The target is a polymerase nucleotidyl transferase domain-containing protein from the PVC group of bacteria, possibly just one domain of it. The site is a largely helical surface, flanked by strands and loops, where aromatic side chains lie among charged ones.

Target sequence: MACEQAAAVYGESAMRLEELKKHTKRLCEEQHVRRLDLFGSRARHDARKGSDYDFVAEFEQLAPEEFGRYYFDLLHGLEDMLHAPVDLLTYEGIRKPALRENIERQRVKIYERQD

Starting binder, a 118-residue nanobody: QVQLQESGGGLVQAGGSLRLSCAASGTISSDYFVGWYRQAPGKERELVAGISSDGSTDYADSVKSRFTISRDNAKNTVYLQMNSLKPEDTAVYYCAAVDISGSAGAYWGQGTQVTVSS

Predicted complex (target, then binder):
């Protein structure tokens, strides 16, 4: 059984993953995002109709008021693009090691700024 | 778990004022960022004002100088003072919060209607 989880999740929708990456690139650049990853049921290929999209992001170093603005602008930008509910976490906000490990195990990279 | 409850909406004539409240049930710490969003019929939800954990504020250009966001940590409440209201301010106003110290993502209230008559 050699099917990778990420490939299995997006095998039928390989074009959709590339479109997702393409459409989020500008949004991430505008909202000062360093990295954006998909996780949860959409990454695992077990989402039900109407399931949320789960993302975790790392932002650039931002002033506190900039973080709030860019966080919600990113959240709403993703919801508008996907026409679906979005849960958006940040790597800095995750305090529980087990949750972080679970996300890292299943995550699918959507965007990463080239430095 | 945090639940948000908006209040203070209603019908007001243009030029009038309203004060919206967003009360949190449960523990809300200085680690929350809180924003007010609004959605008019047929339009997308837009940020109106936000307040960060250090008290810094941010406003949409369309409401600068007319709206003021503030926070009362003792009451777990964020306020939006809306002055010089215009018909284009008519919308459902939502309170949203994000816990930067946790894994819960954003919380949303149910919304409160603001209607500004000409």

Residues are numbered sequentially along each chain, not by an antibody scheme. All structures and binding effects here are computed, and none has been measured.

The nanobody starts with framework residues Tyr37 and Trp108 against target Phe72 and His76, while its three binding loops, CDR1 to CDR3, cover the neighboring surface.

## Positions 33 and 101

What happens with phenylalanine 33 to asparagine and serine 101 to tyrosine? In CDR1, Phe33 rests on target Gly68; in CDR3, Ser101 makes a backbone hydrogen bond with target Arg95.

The pair is expected to reduce affinity, and the model finds no reliable pose. Asparagine may cover the exposed helix at Gly68 less well than a ring does, though either substitution could be responsible.

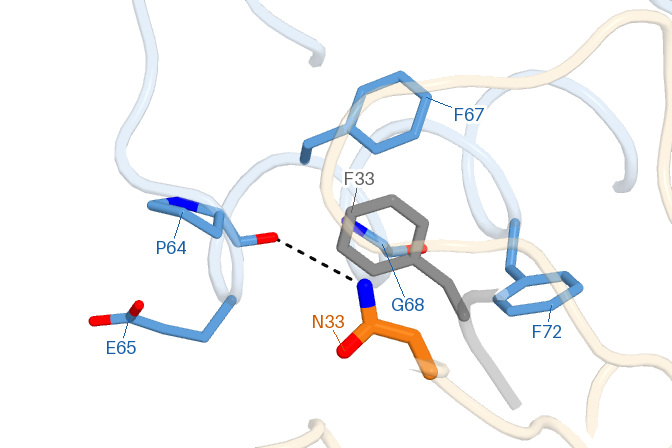
Phenylalanine 33 to asparagine near target Gly68 and Phe72, with the old side chain gray, the new one orange and target residues blue. Each close-up shows one of several predicted models, with close polar atoms joined by dashes; some don't hold up in repeat predictions, and the text doesn't count them.

## Serine 101

What about serine 101 to glycine, at the residue that bonds with target Arg95?

Predicted affinity stays about level, and the starting nanobody remains the best design so far. The pose is uncertain, but a backbone hydrogen bond may have little need of serine's side chain.

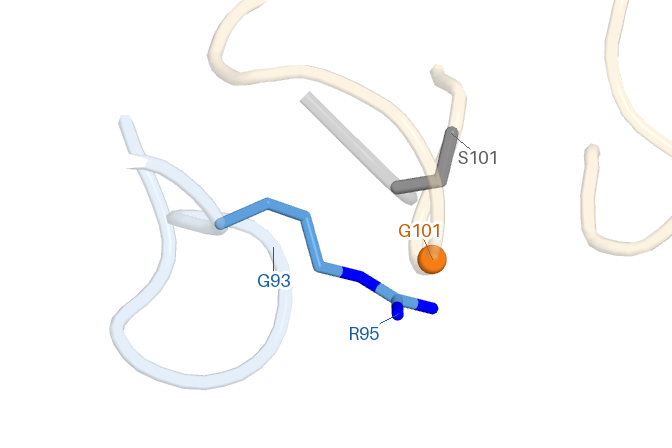
Serine 101 to glycine, with target Gly93 and Arg95.

## Isoleucine 100

Does isoleucine 100 to leucine matter, where CDR3 leans on target Phe67?

It is expected to reduce affinity. These side chains are isomers that branch at different points, so shape may be involved, but there is no dependable pose to check.

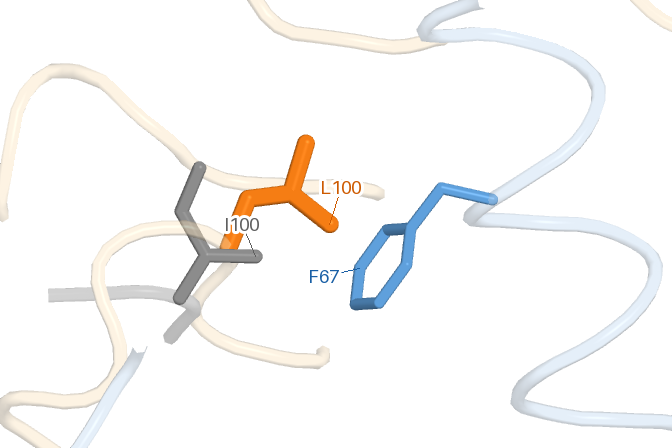
Isoleucine 100 to leucine beside target Phe67, overlaid on the earlier pose.

## Aspartate 58

How does aspartate 58 to valine fare? This CDR2 residue lies against target Arg69 and forms a salt bridge with it.

Affinity is expected to hold steady, and valine is not adopted. It only grazes Arg69, suggesting that the salt bridge contributes little, as is common when charges are exposed to water.

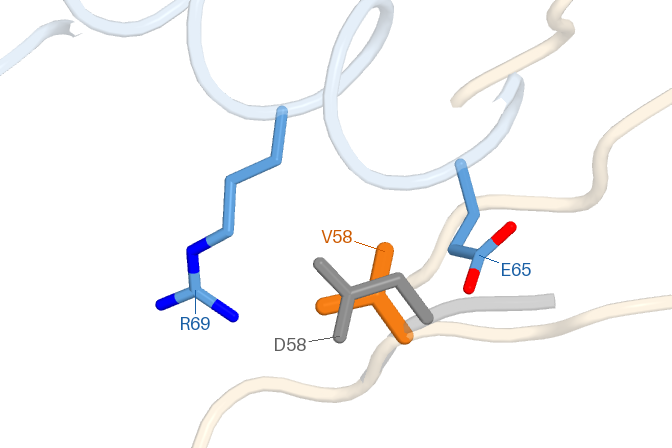
Aspartate 58 to valine, with target Glu65 and Arg69.

## Glycine 105

What comes of glycine 105 to isoleucine, where CDR3 skims target Tyr71, Leu88 and Leu89?

The substitution is expected to reduce affinity and leaves the pose unresolved. Despite the hydrophobic neighbors, there may be no room for bulk, or the loop may need glycine's flexibility.

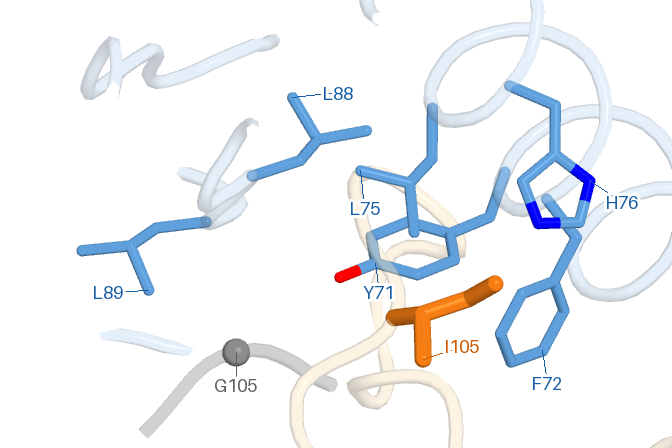
Glycine 105 to isoleucine, overlaid on the earlier pose near target Tyr71, Leu88 and Leu89.

## Positions 52 and 101

What if serine 52 to alanine accompanies serine 101 to tyrosine? Ser52 in CDR2 touches target Pro64, and Ser101 has its backbone bond with target Arg95.

Together they are expected to enhance affinity, making this the best design so far. Ala52 contacts target Pro64 and Glu65. Tyr101 lies across target Glu92, Gly93 and Arg95, with backbone hydrogen bonds to Thr90 and Gly93, and binder Ser103 also reaches Gly93. Broader coverage plausibly helps, though the credit cannot be divided.

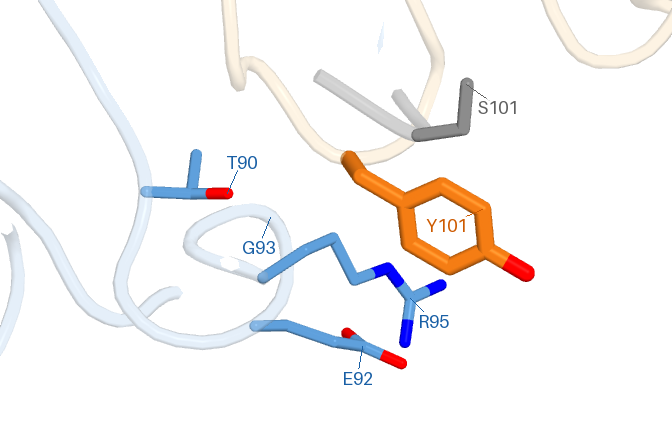
Serine 101 to tyrosine near target Thr90, Glu92, Gly93 and Arg95, with the old binder overlaid on the new pose.

## Phenylalanine 33 and isoleucine 100

How does the interface respond to phenylalanine 33 to tyrosine plus isoleucine 100 to arginine? Phe33 now covers target Glu65, Gly68 and Phe72, while Ile100 meets target Phe67.

The modelled effect is enhanced affinity, and both substitutions carry forward. Tyr33 sits on target Gly68, Arg69 and Phe72. Arg100 keeps the Phe67 contact, adding a salt bridge to target Glu92 and a hydrogen bond to the target backbone at Leu62. A long, charged side chain seems suited to this mixed patch. The pose also shifts, costing binder Arg45 and Leu47 their contacts and moving Tyr101's backbone bond from target Thr90 to Arg95.

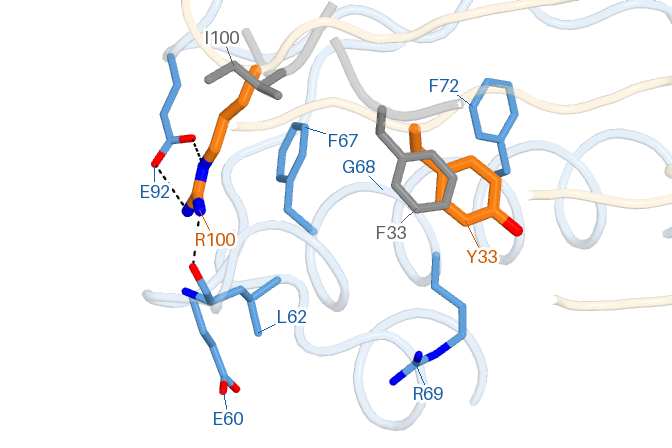
Phenylalanine 33 to tyrosine and isoleucine 100 to arginine, with target Leu62, Phe67, Gly68, Phe72 and Glu92.

## Tyrosine 33 and arginine 100

What follows from tyrosine 33 to phenylalanine with arginine 100 to tyrosine? Tyr33 covers the target helix around Gly68, and Arg100 engages target Leu62, Phe67 and Glu92.

This design is expected to reduce affinity. Phe33 still covers Gly68, and binder Arg45 and Leu47 regain contact, but Tyr100 touches only Phe67. Losing arginine's polar interactions is a plausible cause.

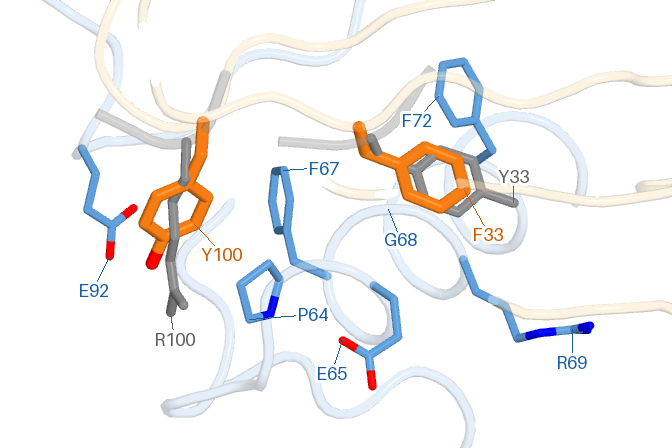
Arginine 100 to tyrosine and tyrosine 33 to phenylalanine, with target Phe67, Gly68, Phe72 and Glu92.

## Alanine 52

What does alanine 52 to arginine do, at a residue resting on target Glu65?

The prediction is reduced affinity. Arg52 hydrogen bonds to Glu65's backbone, but also brings its positive charge close to target Arg69. Repulsion or crowding may outweigh the new bond.

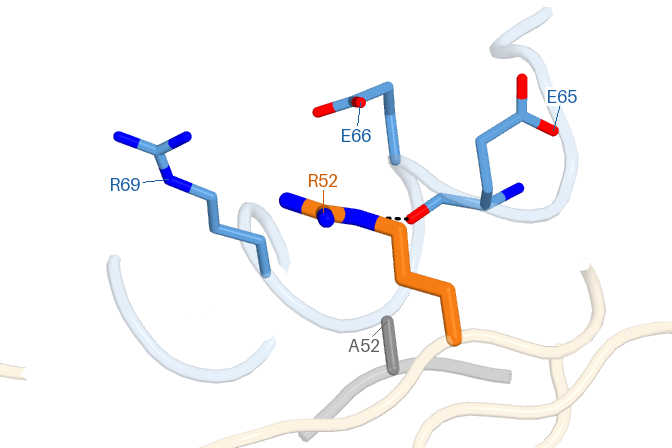
Alanine 52 to arginine, with target Glu65, Glu66 and Arg69.

## Positions 53 and 98

What of serine 53 to isoleucine and valine 98 to leucine? Ser53 in CDR2 brushes target Pro64 and Glu65, while Val98 in CDR3 nestles against target Phe67, Tyr71 and Phe72.

The combination is expected to reduce affinity. Ile53 finds no lasting partner, and Leu98 meets the same rings as valine. The contacts offer no clear explanation, though leucine might fit less neatly.

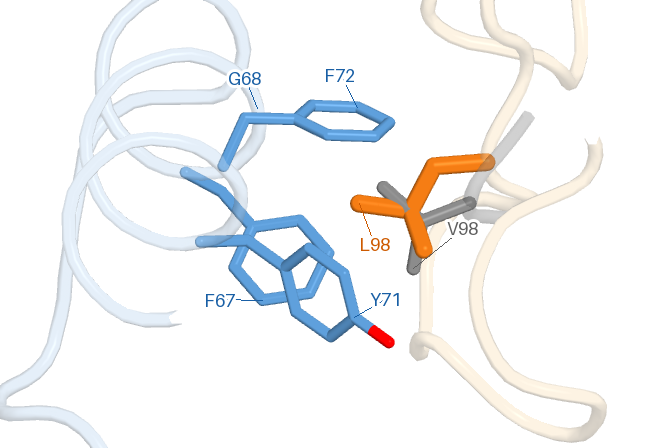
Valine 98 to leucine among target Phe67, Tyr71 and Phe72.

## Alanine 104

How does alanine 104 to histidine play out? This CDR3 alanine touches target Leu89 and Ile94 and makes backbone hydrogen bonds with target Thr90 and Gly93.

Little change in affinity is expected, so alanine stays. His104 hardly reaches Leu89, and binder Arg100 loses its contacts, but binder Tyr101 and Ser103 take over bonding to Thr90 and Gly93. The loop appears to trade one arrangement for a comparable one.

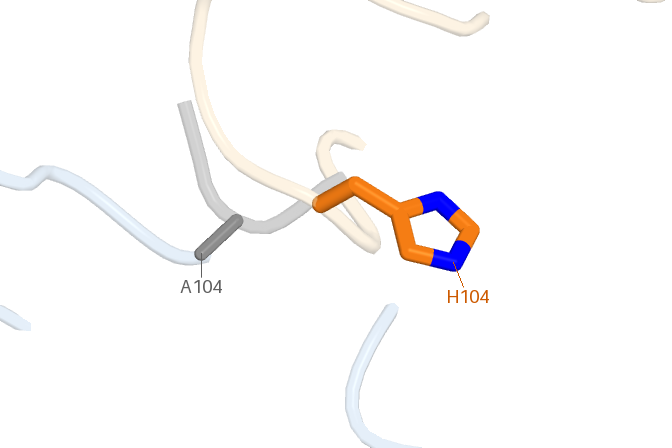
Alanine 104 to histidine, with the old binder overlaid on the new pose and no target residue near enough to draw.

## Positions 100 and 101

What results from arginine 100 to glycine and tyrosine 101 to aspartate? Arg100 reaches target Leu62, Phe67 and Glu92, and Tyr101 has a backbone bond with target Arg95.

These substitutions are expected to reduce affinity. Gly100 only skims target Pro64 and Phe67, and Asp101 holds no stable contact. New backbone bonds from binder Gly102 and Ser103 apparently cannot make up for the two large side chains.

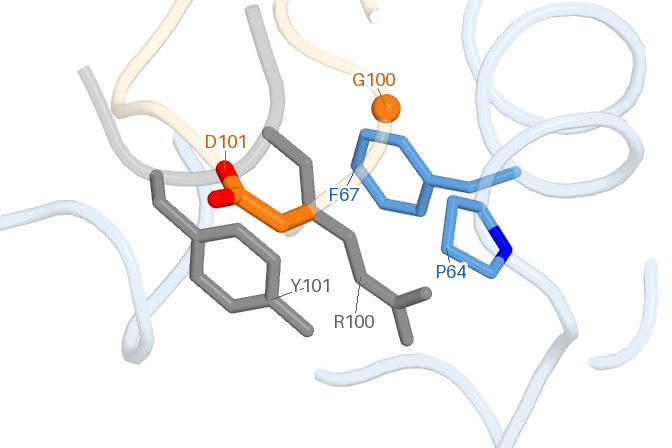
Arginine 100 to glycine and tyrosine 101 to aspartate near target Pro64 and Phe67, with the old binder overlaid on the new pose.

## Positions 33 and 103

What if tyrosine 33 to phenylalanine comes with serine 103 to asparagine? Tyr33 lies on target Gly68, Arg69 and Phe72; Ser103 in CDR3 lightly touches target Thr90, Gly93 and Ile94.

Predicted affinity is essentially unchanged, and neither is kept. Phe33 covers target Glu65, Gly68 and Phe72, while Asn103 stays peripheral. Either ring seems acceptable at 33, hinting that position 100 drove the loss when phenylalanine was paired with Tyr100.

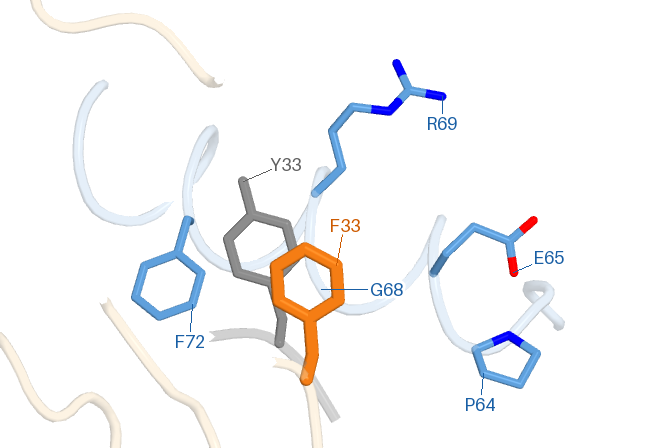
Tyrosine 33 to phenylalanine, with target Glu65, Gly68, Arg69 and Phe72.

## Positions 52 and 105

What is the effect of alanine 52 to leucine with glycine 105 to phenylalanine? Ala52 touches target Glu65, and Gly105 passes close to target Tyr71, Leu88 and Leu89.

The pair is expected to reduce affinity sharply, and no trustworthy pose emerges. Both positions have already fared poorly with larger residues, so crowding at either is plausible.

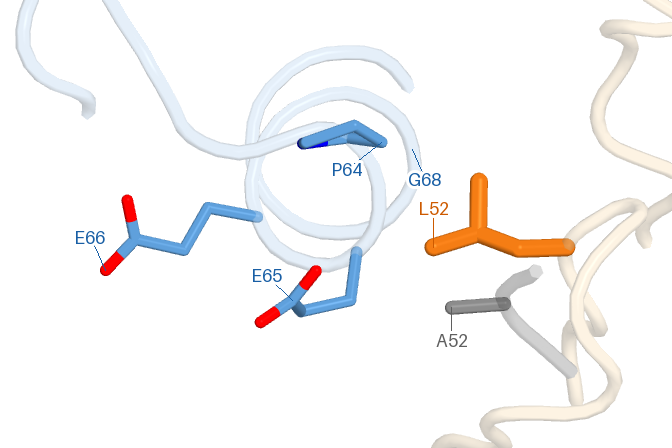
Alanine 52 to leucine near target Pro64, Glu65 and Gly68.

## Glycine 102

Does glycine 102 to serine make a difference, at a CDR3 position in faint contact with target Arg95?

It is expected to enhance affinity and gives the best design so far. Ser102 merely brushes target Gly93, and binder Tyr101 loses its bond with Arg95. In the framework, however, Arg45 hydrogen bonds to target His76 and Leu47 returns to target Arg69. The benefit may be indirect, with serine restraining the loop and changing how the nanobody sits.

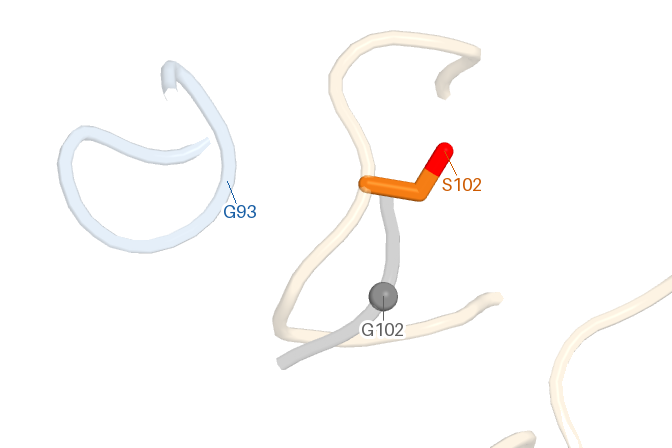
Glycine 102 to serine beside target Gly93.

## Position 58

What about aspartate 58 to isoleucine, at the residue salt-bridged to target Arg69?

This is expected to enhance affinity, so isoleucine is kept. The salt bridge goes, but Ile58 lies against Arg69, probably along the hydrocarbon part of its side chain. Isoleucine's extra carbon may supply reach that valine lacked, although valine was tried in an earlier design.

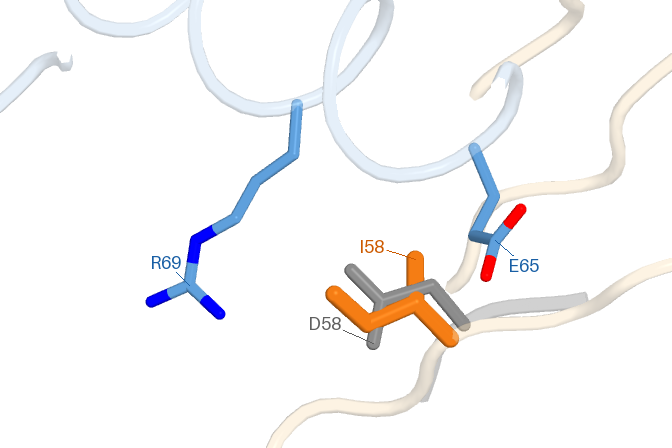
Aspartate 58 to isoleucine, with target Glu65 and Arg69.

## Tyrosine 33

How does tyrosine 33 to arginine fare, where the ring now spans target Glu65, Gly68 and Phe72?

Affinity is expected to fall steeply, and the pose becomes uncertain. Glycine leaves a flat opening on a helix, which a ring probably fills better than a flexible, charged chain. Nearby target Arg69 could also repel arginine.

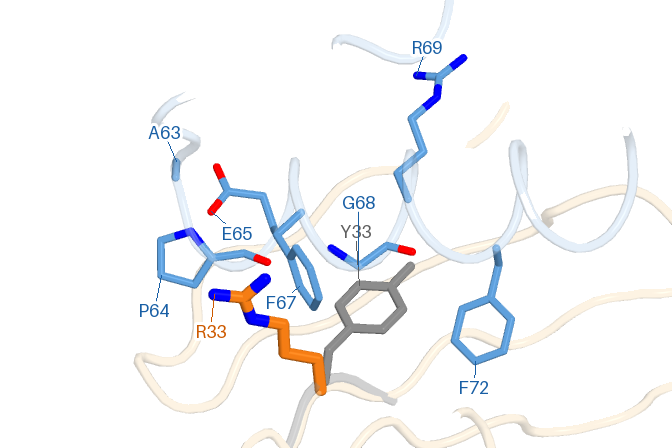
Tyrosine 33 to arginine, overlaid on the earlier pose near target Glu65, Gly68, Arg69 and Phe72.

## Positions 54 and 98

What happens with aspartate 54 to glycine and valine 98 to glycine? Asp54 in CDR2 sits near the like-charged target Glu65, and Val98 contacts target Phe67, Tyr71 and Phe72.

The design is expected to reduce affinity greatly, with no convincing pose. Emptying the space beside three aromatic rings likely costs more than any relief from repulsion, though neither substitution is tried alone.

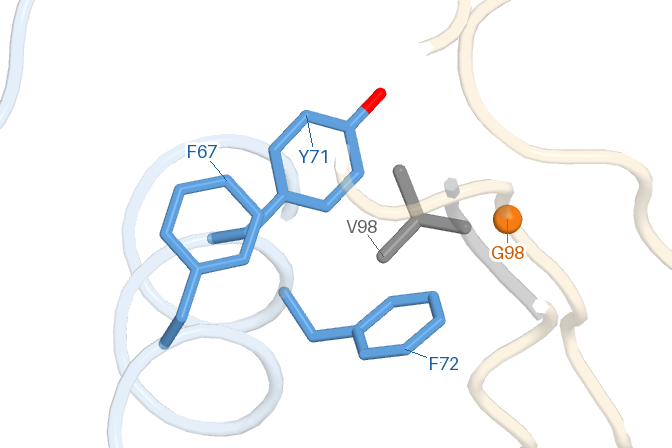
Valine 98 to glycine, with target Phe67, Tyr71 and Phe72.

## What this target wants

The best design overall carries Tyr33, Ala52, Ile58, Arg100, Tyr101 and Ser102. Its predicted affinity is far above the starting nanobody's, with moderate confidence in the modelled interface.

Final sequence: QVQLQESGGGLVQAGGSLRLSCAASGTISSDYYVGWYRQAPGKERELVAGIASDGSTIYADSVKSRFTISRDNAKNTVYLQMNSLKPEDTAVYYCAAVDRYSSAGAYWGQGTQVTVSS

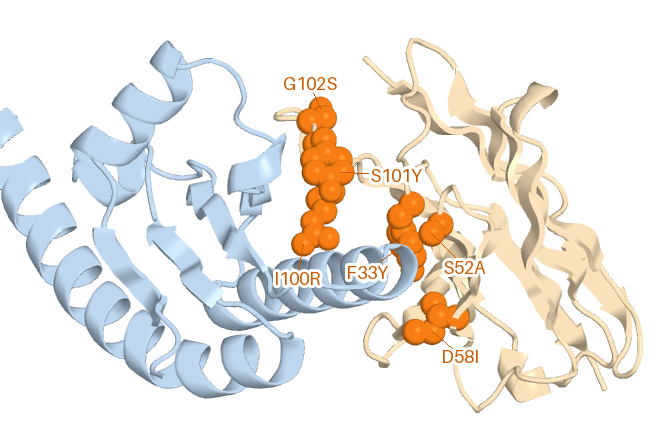
The final complex, with the target pale blue, the binder pale orange and side chains that differ from the start as orange spheres.

The predictions favor hydrophobic cover over the target's Phe67, Gly68, Tyr71 and Phe72. That means an aromatic ring at binder position 33 and a compact valine at 98, supported by the unchanged Tyr37, Ala96, Ala106 and Trp108.

Around that core, they favor a small residue at binder position 52, isoleucine at 58 against target Arg69, and serine at 102. Arginine at 100 spans target Phe67 and Glu92, with tyrosine at 101 beside it, although both arrived in paired substitutions. CDR3 also makes backbone bonds with target Thr90 and Gly93.

The models disfavor bulk at binder positions 52 and 105, trading the ring at 33 for a polar or charged chain, and designs that strip the side chain from 98 or 100.